# A nanobody against a bacterial anti-sigma factor antagonist

The target is a bacterial anti-sigma factor antagonist: MELKIEKTDDVVVVTPVIEALDASNSKEFKSDISPVLMENKKVLFDMSNVKFVDSSGCGTLLSCLRQLNSEEGDLKLMGVQKAVQTLFELVRMHRIIEIFDSREEALDSFKA

The starting nanobody, numbered sequentially along its chain: EVQLVESGGGLVKPGGSLRLSCAASGRTSDIITMAWFRQAPGKEREFVSAINEFRPAKYADSVKGRFTISRDNAKNSLYLQMNSLRAEDTAVYYCAASEYSFGRTRPSDFDYWGQGTLVTVSS

Structure prediction before any mutation:
């Protein structure tokens, strides 16, 4: 799948060019993102294109977090659309992976 | 609301051991992270250790290899096994809890606090 990857300071920003993260593509997503997670400790996902996430998508995001945490890295999100935010709040994802409204705030959070 | 109550503090000689306990009650299902902090006389409250389901257990450098954090979710209890104690470990030890798992270790990142239990390491 298409992933836009850019690096600012020591943070890699990944923008998945997908409208859904669900059971149909979550395995492909993890396979495509894993090399990026292996090479970088500070990872920010720009979710602004994603309109829908299901439980498989949530599990995949947690898997990405676990991979980064195993090497003392972290995963953060930005650009989460309202419908996706509602799902994240229902399953308490927003308490597990830190979510930002702006790129600037997200990037600054990694400098602490 | 969550209440945290520490126990197990006391007087111990250098090189000795203590085990601290923290009992959580109330809305404990909202707790994701639990931690130990300590405050020595005249110093700021400092991070000791934290544990949660989603991130590896974390230790301050000064206690790594000597202290072990553990949690019993069935009993809503947090523990700190303190071995090879030193005079500089003398402090009031606080149990803390957060509804978040963001990996931060500042006192301001924790929502709930116990009243503390005194640990004195002295000859």
């Amino acid at each position: 799948m298409e992933l836009k990857i850019e690096k600012t300071d020591d943070v890699v920003v990944v923008t998945p060019v997908i409208e859904a993260l669900d059971a149909s593509n979550s395995k492909e997503f993890k396979s495509d993102i894993s090399p990026v997670l292996m090479e970088n400790k500070k990872v920010l996902f720009d979710m602004s294109n994603v309109k829908f996430v299901d439980s498989s998508g949530c599990g995949t995001l947690l898997s990405c977090l676990r991979q980064l945490n195993s090497e003392e890295g972290d995963l953060k999100l930005m650009g989460v659309q309202k419908a996706v935010q509602t799902l994240f709040e229902l399953v308490r994802m927003h308490r597990i992976i830190e979510i930002f409204d702006s790129r600037e705030e997200a990037l600054d959070s990694f400098k602490a | 609301e969550v209440q945290l109550v520490e126990s197990g503090g006391g007087l111990v000689k250098p090189g000795g051991s203590l085990r601290l306990s923290c009992a959580a009650s109330g809305r404990t299902s909202d707790i994701i992270t639990m931690a130990w902090f300590r405050q020595a006389p005249g110093k700021e409250r400092e991070f000791v250790s934290a544990i949660n389901e989603f991130r590896p257990a974390k230790y301050a450098d000064s206690v790594k290899g000597r202290f072990t954090i553990s949690r019993d979710n069935a009993k809503n209890s947090l523990y700190l096994q303190m071995n090879s104690l030193r005079a500089e470990d003398t402090a009031v030890y606080y149990c803390a809890a957060s509804e978040y798992s963001f990996g931060r270790t500042r006192p301001s990142d924790f929502d709930y606090w116990g009243q503390g239990t005194l640990v004195t390491v002295s000859s």

All structures described here are computed models, and the binding outcomes are predicted from them rather than measured.

## Trial 1: A57I

Predicted affinity rises when Ala57, in the binder's CDR2 loop, becomes isoleucine. Neither side chain keeps a steady contact with the target, so the contacts do not explain the gain. The larger, branched residue may help support the loop. A57I joins the running best.

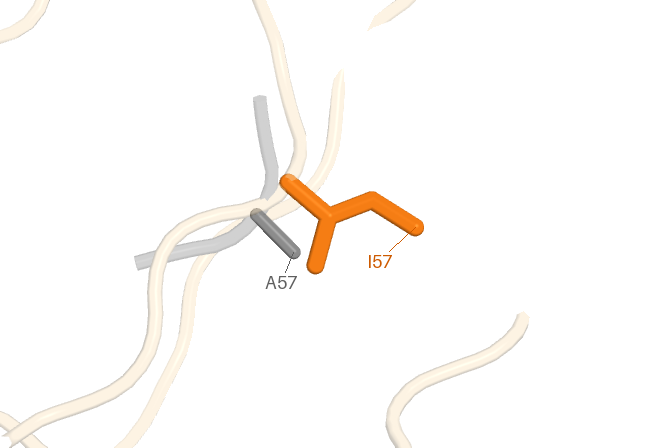
Close-up of A57I, with the old side chain gray and the new one orange; target residues, blue in close-ups, are too distant to appear here. Here and below, any dashes link polar atoms that lie close in one sampled model; some don't hold up in repeat predictions, and the text doesn't count them.

## Trial 2: S101Q

Glutamine replaces Ser101 in the binder's CDR3, and predicted affinity falls. The hydrogen bond between this residue's backbone and that of target Arg95 survives, and the longer side chain reaches target Ile96. Elsewhere, binder Phe54 gains packing against target Leu62, Leu65 and Arg66, while binder Arg55 loses its hydrogen bond to target Asn69. The added contacts may reflect a less favorable seating of the loops. Serine stays.

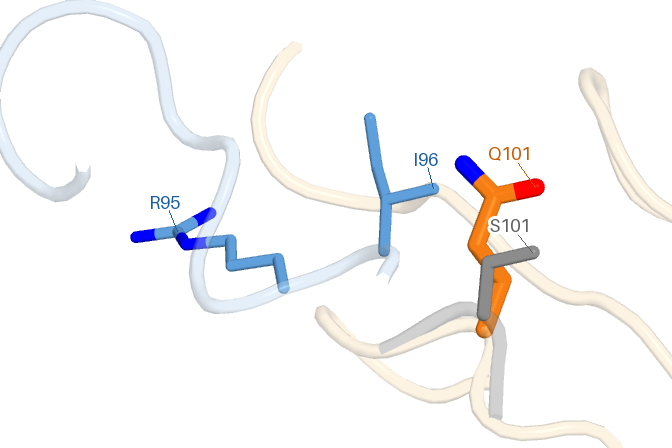
S101Q beside target Arg95 and Ile96.

## Trial 3: S101L

With leucine in place of binder Ser101, predicted affinity falls sharply. Serine makes a backbone hydrogen bond to target Arg95, but the leucine variant cannot be placed reliably on the target, so its contacts are unknown. Taken with glutamine, the result suggests limited room here. The swap is dropped.

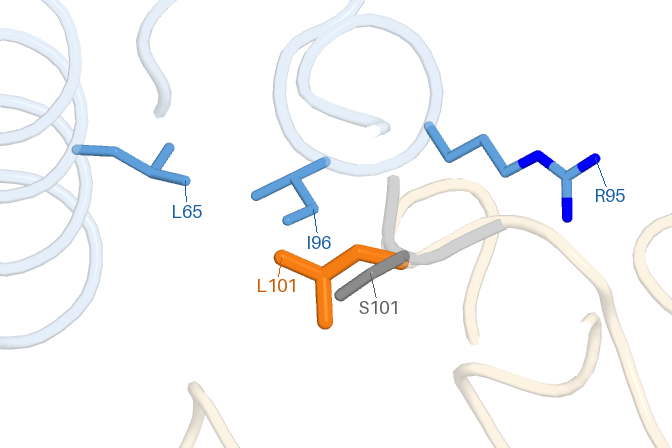
S101L with target Leu65, Arg95 and Ile96.

## Trial 4: S29Q

Swapping Ser29 for glutamine in the binder's CDR1 leaves predicted affinity about the same. Both residues hydrogen-bond to target Arg92 through their backbone, which probably explains why the side chain makes little difference. The running best keeps serine.

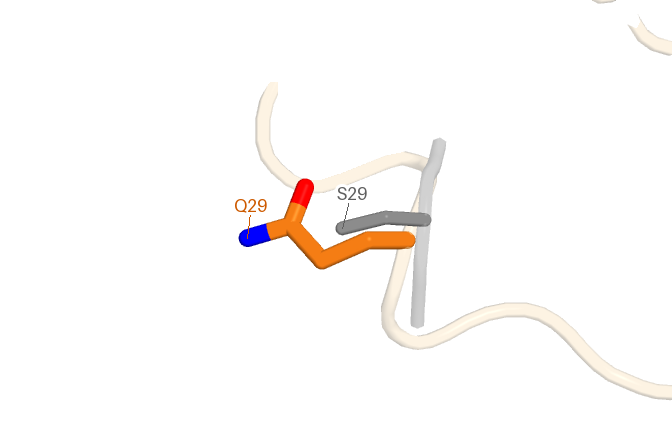
S29Q, with no target residue near enough to be drawn.

## Trial 5: F102S

Phe102 in the binder's CDR3 becomes serine, and predicted affinity falls steeply. The phenyl ring lies against a continuous stretch of the target: His94, Arg95, Ile96, Ile97 and Glu98, where a helix gives way to a loop. Serine reaches only Glu98. Losing that broad packing surface is the likely cost, and phenylalanine is retained.

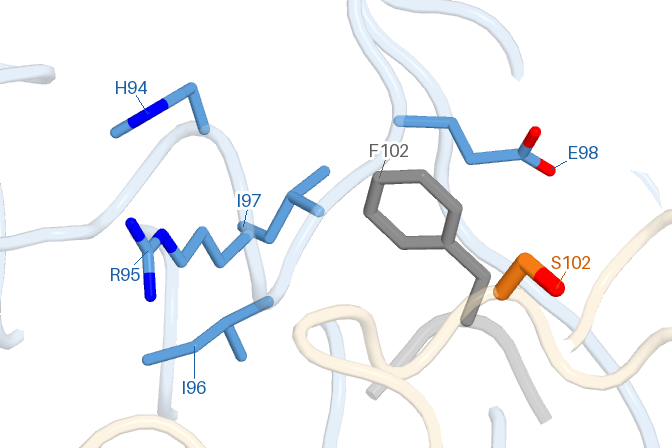
F102S against the target stretch from His94 to Glu98.

## Trial 6: I32L

Changing binder Ile32, in CDR1, to leucine brings a rise in predicted affinity. Both isomers rest against target Arg95, whose long side chain offers a nonpolar stem as well as a charged tip. The unchanged contact does not explain the gain, though branching farther from the backbone may give a better fit. I32L is carried forward with A57I.

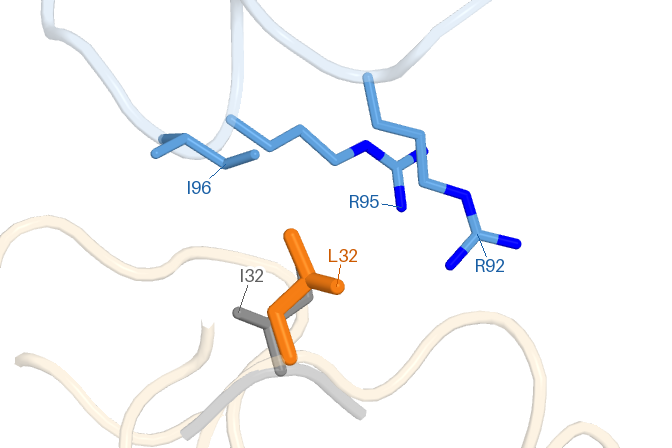
I32L near target Arg92, Arg95 and Ile96.

## Trial 7: F54M

Predicted affinity holds roughly level when methionine replaces Phe54 in the binder's CDR2. In the running best, the ring sits against target Leu62 and Ile96, and methionine meets the same helical residues. This nonpolar patch appears to accept a flexible hydrophobic chain as readily as a ring. The swap is not adopted.

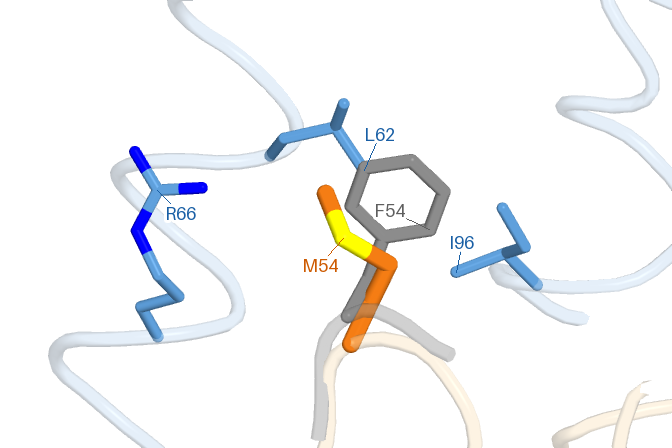
F54M with target Leu62, Arg66 and Ile96.

## Trial 8: S101Y

Tyrosine in place of binder Ser101 produces a large fall in predicted affinity. Like glutamine, it preserves the backbone hydrogen bond to target Arg95 and adds packing against target Ile96. Meanwhile, binder Asp30 loses its salt bridge to target Arg92. Accommodating the ring plausibly shifts the binder enough to disturb CDR1. Serine remains.

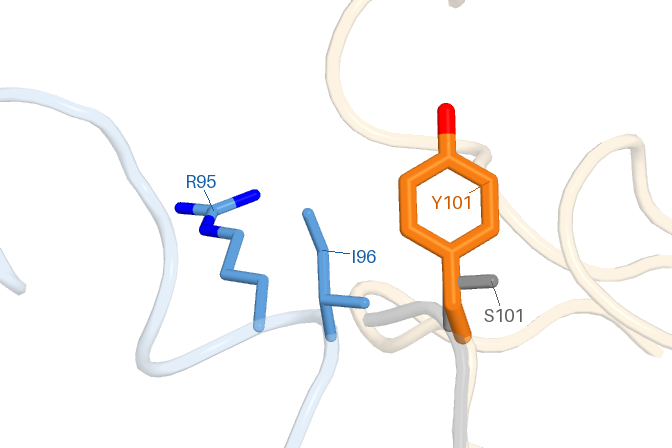
S101Y next to target Arg95 and Ile96.

## Trial 9: S29Q+S101W

Binder Ser29 becomes glutamine and Ser101 becomes tryptophan, and predicted affinity falls far below that of the running best. The modeled complex is too uncertain to show whether the backbone hydrogen bonds to target Arg92 and Arg95 persist. Tryptophan is the likelier cause, since S29Q alone was neutral in an earlier background and other enlargements of Ser101 fare badly. Neither swap is kept.

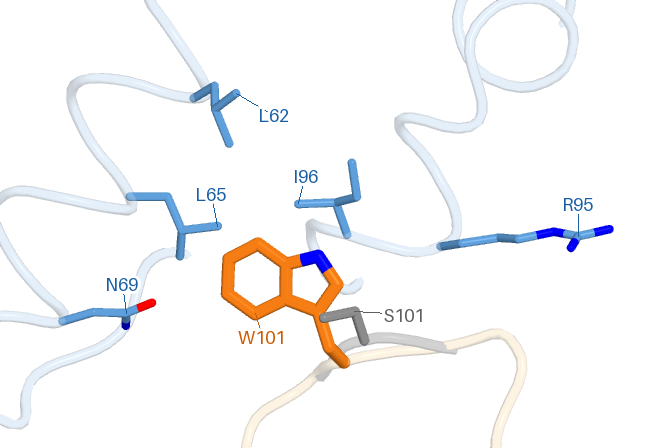
S101W among target Leu62, Leu65, Asn69, Arg95 and Ile96.

## Trial 10: E99W

Predicted affinity falls when Glu99, in the binder's CDR3, gives way to tryptophan. Glutamate forms a salt bridge with target Arg95, whereas tryptophan lies against that arginine and makes a backbone hydrogen bond to it. The bridge from binder Asp30 to target Arg92 also disappears. The new contacts apparently cannot make up for the lost charge pairing, and Glu99 stays.

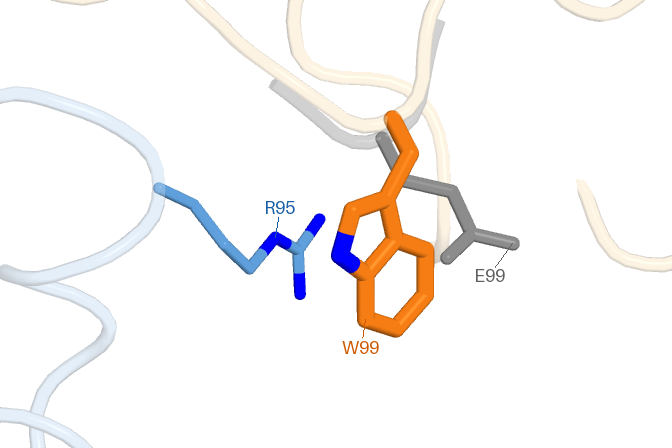
E99W beside target Arg95.

## Trial 11: F102H

Histidine takes the place of binder Phe102, and predicted affinity falls markedly. Its ring still meets target Ile96, Ile97 and Glu98, but packing against target His94 and Arg95 is replaced by hydrogen bonds to their backbone. A smaller, more polar ring probably covers this surface less well, and its hydrogen bonds may not repay the cost of shedding water. The running best is unchanged.

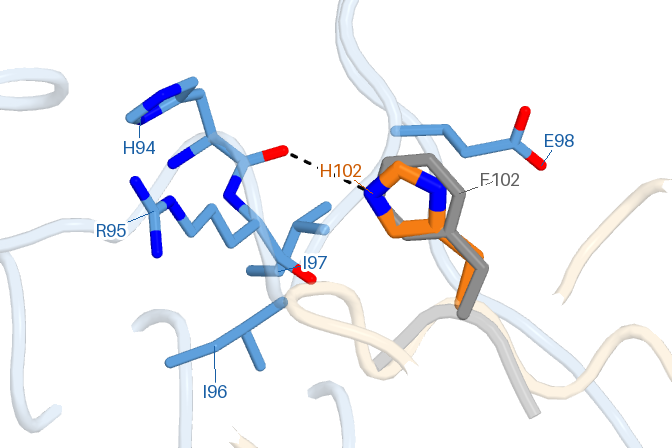
F102H along target residues His94 to Glu98.

## Trial 12: N52A+F54Y

In the binder's CDR2, Asn52 becomes alanine and Phe54 becomes tyrosine, and predicted affinity rises. Position 52 has no lasting contact with the target before or after. Tyrosine covers target Leu62 and Ile96 as phenylalanine does, while adding a hydroxyl to the ring. The contacts offer no clear reason for the gain, and neither swap is tested alone, so the credit belongs to the pair. Both enter the running best.

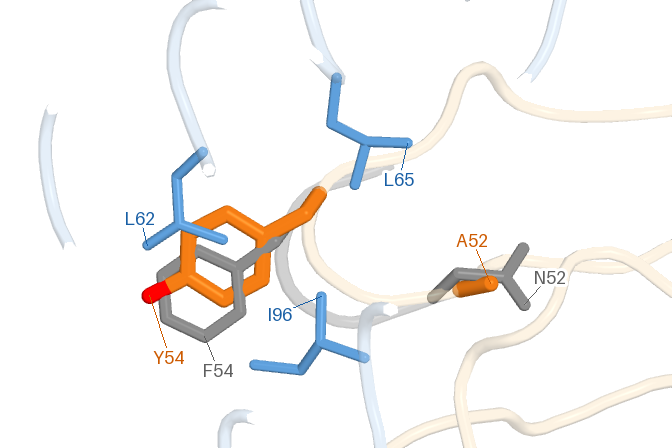
N52A+F54Y with target Leu62, Leu65 and Ile96.

## Trial 13: R55K

A steep fall in predicted affinity follows the swap of binder Arg55, in CDR2, for lysine. In the current running best, this arginine lies against target Leu65, forms a salt bridge with target Asp74 and hydrogen-bonds to the backbone of target Ile96. Lysine loses these contacts and rests against target Asn69 instead. Positive charge alone seems insufficient, probably because arginine's reach and broad guanidinium group let it engage several partners at once. Arginine is kept.

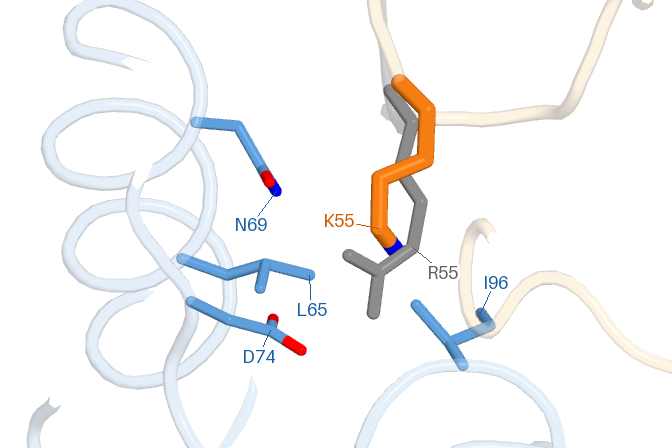
R55K with target Leu65, Asn69, Asp74 and Ile96.

## Trial 14: L32I+F102W

Binder Leu32 returns to isoleucine while Phe102 becomes tryptophan, and predicted affinity falls sharply. Position 32 still touches target Arg95. Tryptophan hydrogen-bonds to the backbone of target His94 and Arg95, but its packing narrows to target Ile96 and Glu98. Undoing I32L probably costs something, and the larger ring may fit poorly, but their shares cannot be separated. Both swaps are discarded.

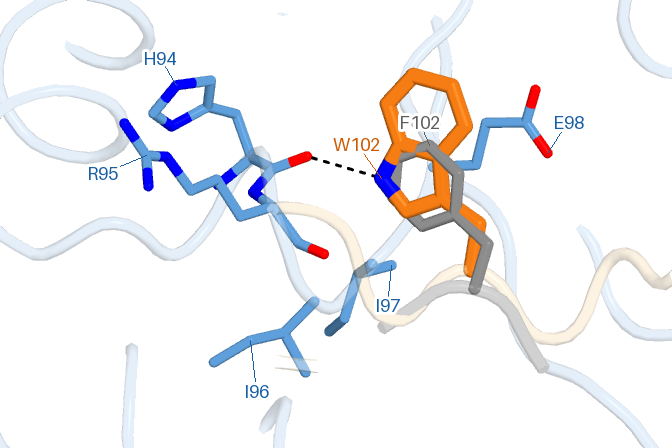
F102W beside the target segment from His94 to Glu98.

## Trial 15: F102G

Reducing binder Phe102 to glycine makes predicted affinity fall a long way. Where the ring covers target His94 through Glu98, glycine only grazes Arg95 and Glu98. Binder Ser29 also loses its hydrogen bond to target Arg92, and binder Tyr54 and Arg55 lose their packing against target Leu62 and Leu65, respectively. These wider losses suggest that Phe102 helps seat the other loops, and it stays.

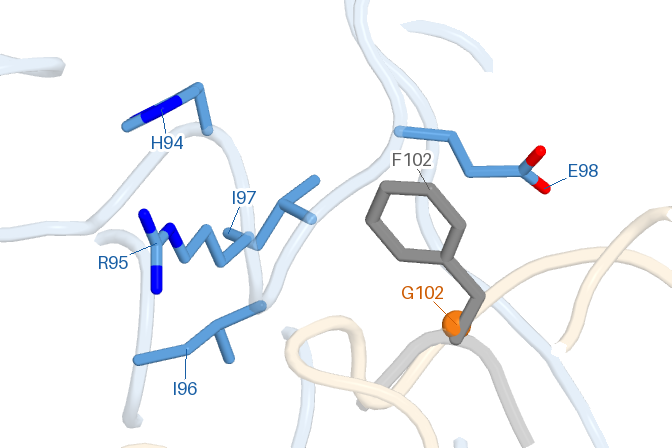
F102G facing target residues His94 to Glu98.

## Trial 16: D30E+Y54V

With glutamate for binder Asp30 in CDR1 and valine for binder Tyr54, predicted affinity is essentially unchanged. The longer acid keeps the salt bridge to target Arg92 and also pairs with target Arg95. Valine retains contact with target Ile96 but trades target Leu62 for Arg66. Each swap may be neutral, or a gain may offset a loss. Neither is carried forward.

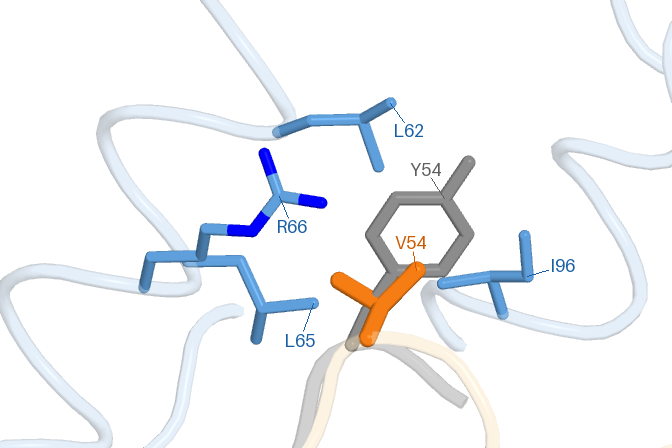
Y54V near target Leu62, Leu65, Arg66 and Ile96.

## Trial 17: R55P

Predicted affinity falls heavily when proline replaces binder Arg55. The contacts with target Leu65, Asp74 and Ile96 vanish, leaving only a glancing touch on target Asn69. Proline lacks arginine's reach and charge, and it may also distort the loop. Binder Arg104 no longer sits close to the like-charged target Lys76, but any relief is evidently too small to compensate. The swap is set aside.

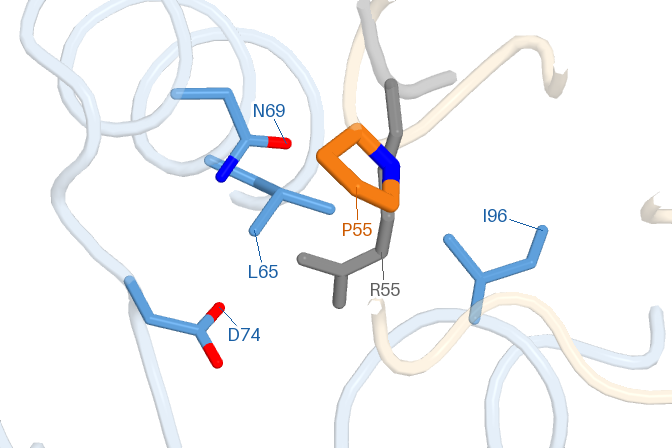
R55P among target Leu65, Asn69, Asp74 and Ile96.

## Trial 18: D30Y+R55V

Tyrosine replaces binder Asp30 and valine replaces binder Arg55, with a large fall in predicted affinity. No dependable arrangement of the complex emerges, so new contacts cannot be assigned. The swaps remove the charges that pair with target Arg92 and Asp74, a plausible cause that agrees with the other Arg55 variants. The effect of D30Y alone is unknown, and the running best stands.

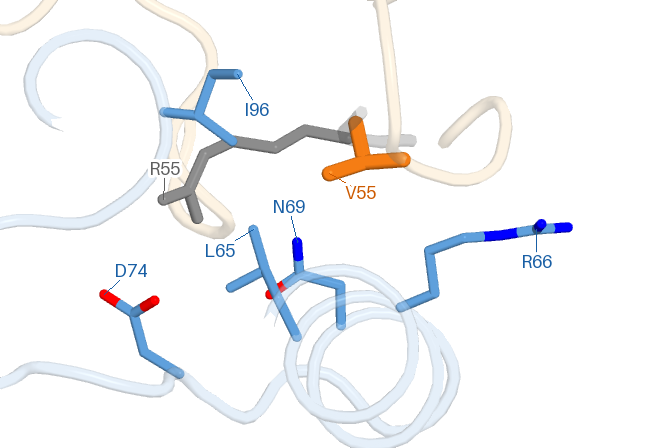
R55V with target Leu65, Arg66, Asn69, Asp74 and Ile96.

## Trial 19: P56R+F102Y

Binder Pro56, in CDR2, becomes arginine and Phe102 becomes tyrosine, leaving predicted affinity about where it was. Proline simply rests against target Asn69. Arginine extends that packing to target Ser70 and Glu72, with hydrogen bonds to Asn69 and the Ser70 backbone and a salt bridge to Glu72. Tyrosine preserves the packing from target His94 to Glu98 and hydrogen-bonds to the His94 backbone.

Binder Tyr54 and Arg55 also gain contact with target Arg66 and Asn69, respectively. The richer interface brings no net predicted benefit, though the swaps could have opposing effects. Neither is adopted.

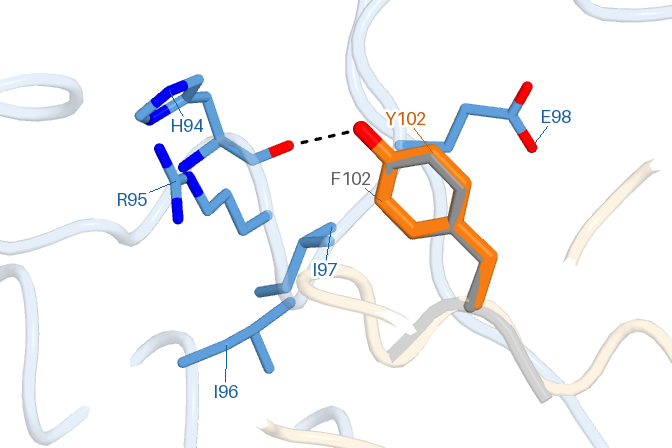
F102Y against target residues His94 to Glu98.

## The final design: I32L+N52A+F54Y+A57I

The overall best is the design from trial 12. Its predicted affinity is far above that of the starting nanobody, and its interface is modeled with confidence.

Final sequence: EVQLVESGGGLVKPGGSLRLSCAASGRTSDILTMAWFRQAPGKEREFVSAIAEYRPIKYADSVKGRFTISRDNAKNSLYLQMNSLRAEDTAVYYCAASEYSFGRTRPSDFDYWGQGTLVTVSS

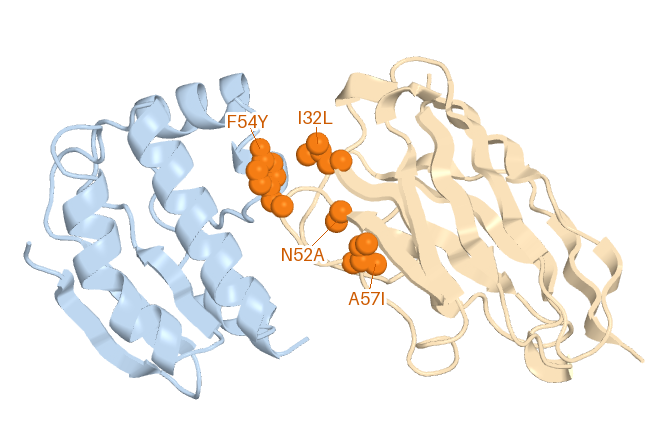
The whole final complex, with the target pale blue, the binder pale orange and the side chains that differ from the start as orange spheres.

## What the predictions favor

The predictions favor an interface built around binder Phe102 and Arg55. Position 102 suits a phenyl-sized ring lying along target His94 to Glu98. Glycine, serine and histidine fare much worse. Tyrosine appears in a neutral pair of swaps and tryptophan in a strongly unfavorable one, so their individual effects are less certain. Position 55 calls for arginine, which spans target Leu65, Asp74 and the Ile96 backbone; even lysine is a poor substitute.

Around target Arg92 and Arg95, the favored binder has acidic side chains at positions 30 and 99, leucine rather than isoleucine at 32, and a small serine at 101, where the backbone makes the contact. Binder Tyr100 also lies against target Arg95, and binder Arg104 pairs with target Glu98, but neither is varied here.

Binder position 54 appears more permissive, accepting several side chains that offer nonpolar surface to target Ile96. The best combination has Tyr54 together with Ala52, plus Ile57, although the latter two make no steady target contact.

The changes to avoid are enlarging binder Ser101, shrinking or removing the Phe102 ring, replacing Arg55 and trading the charge of Glu99 for bulk. Extra contacts alone are no assurance that predicted affinity will rise.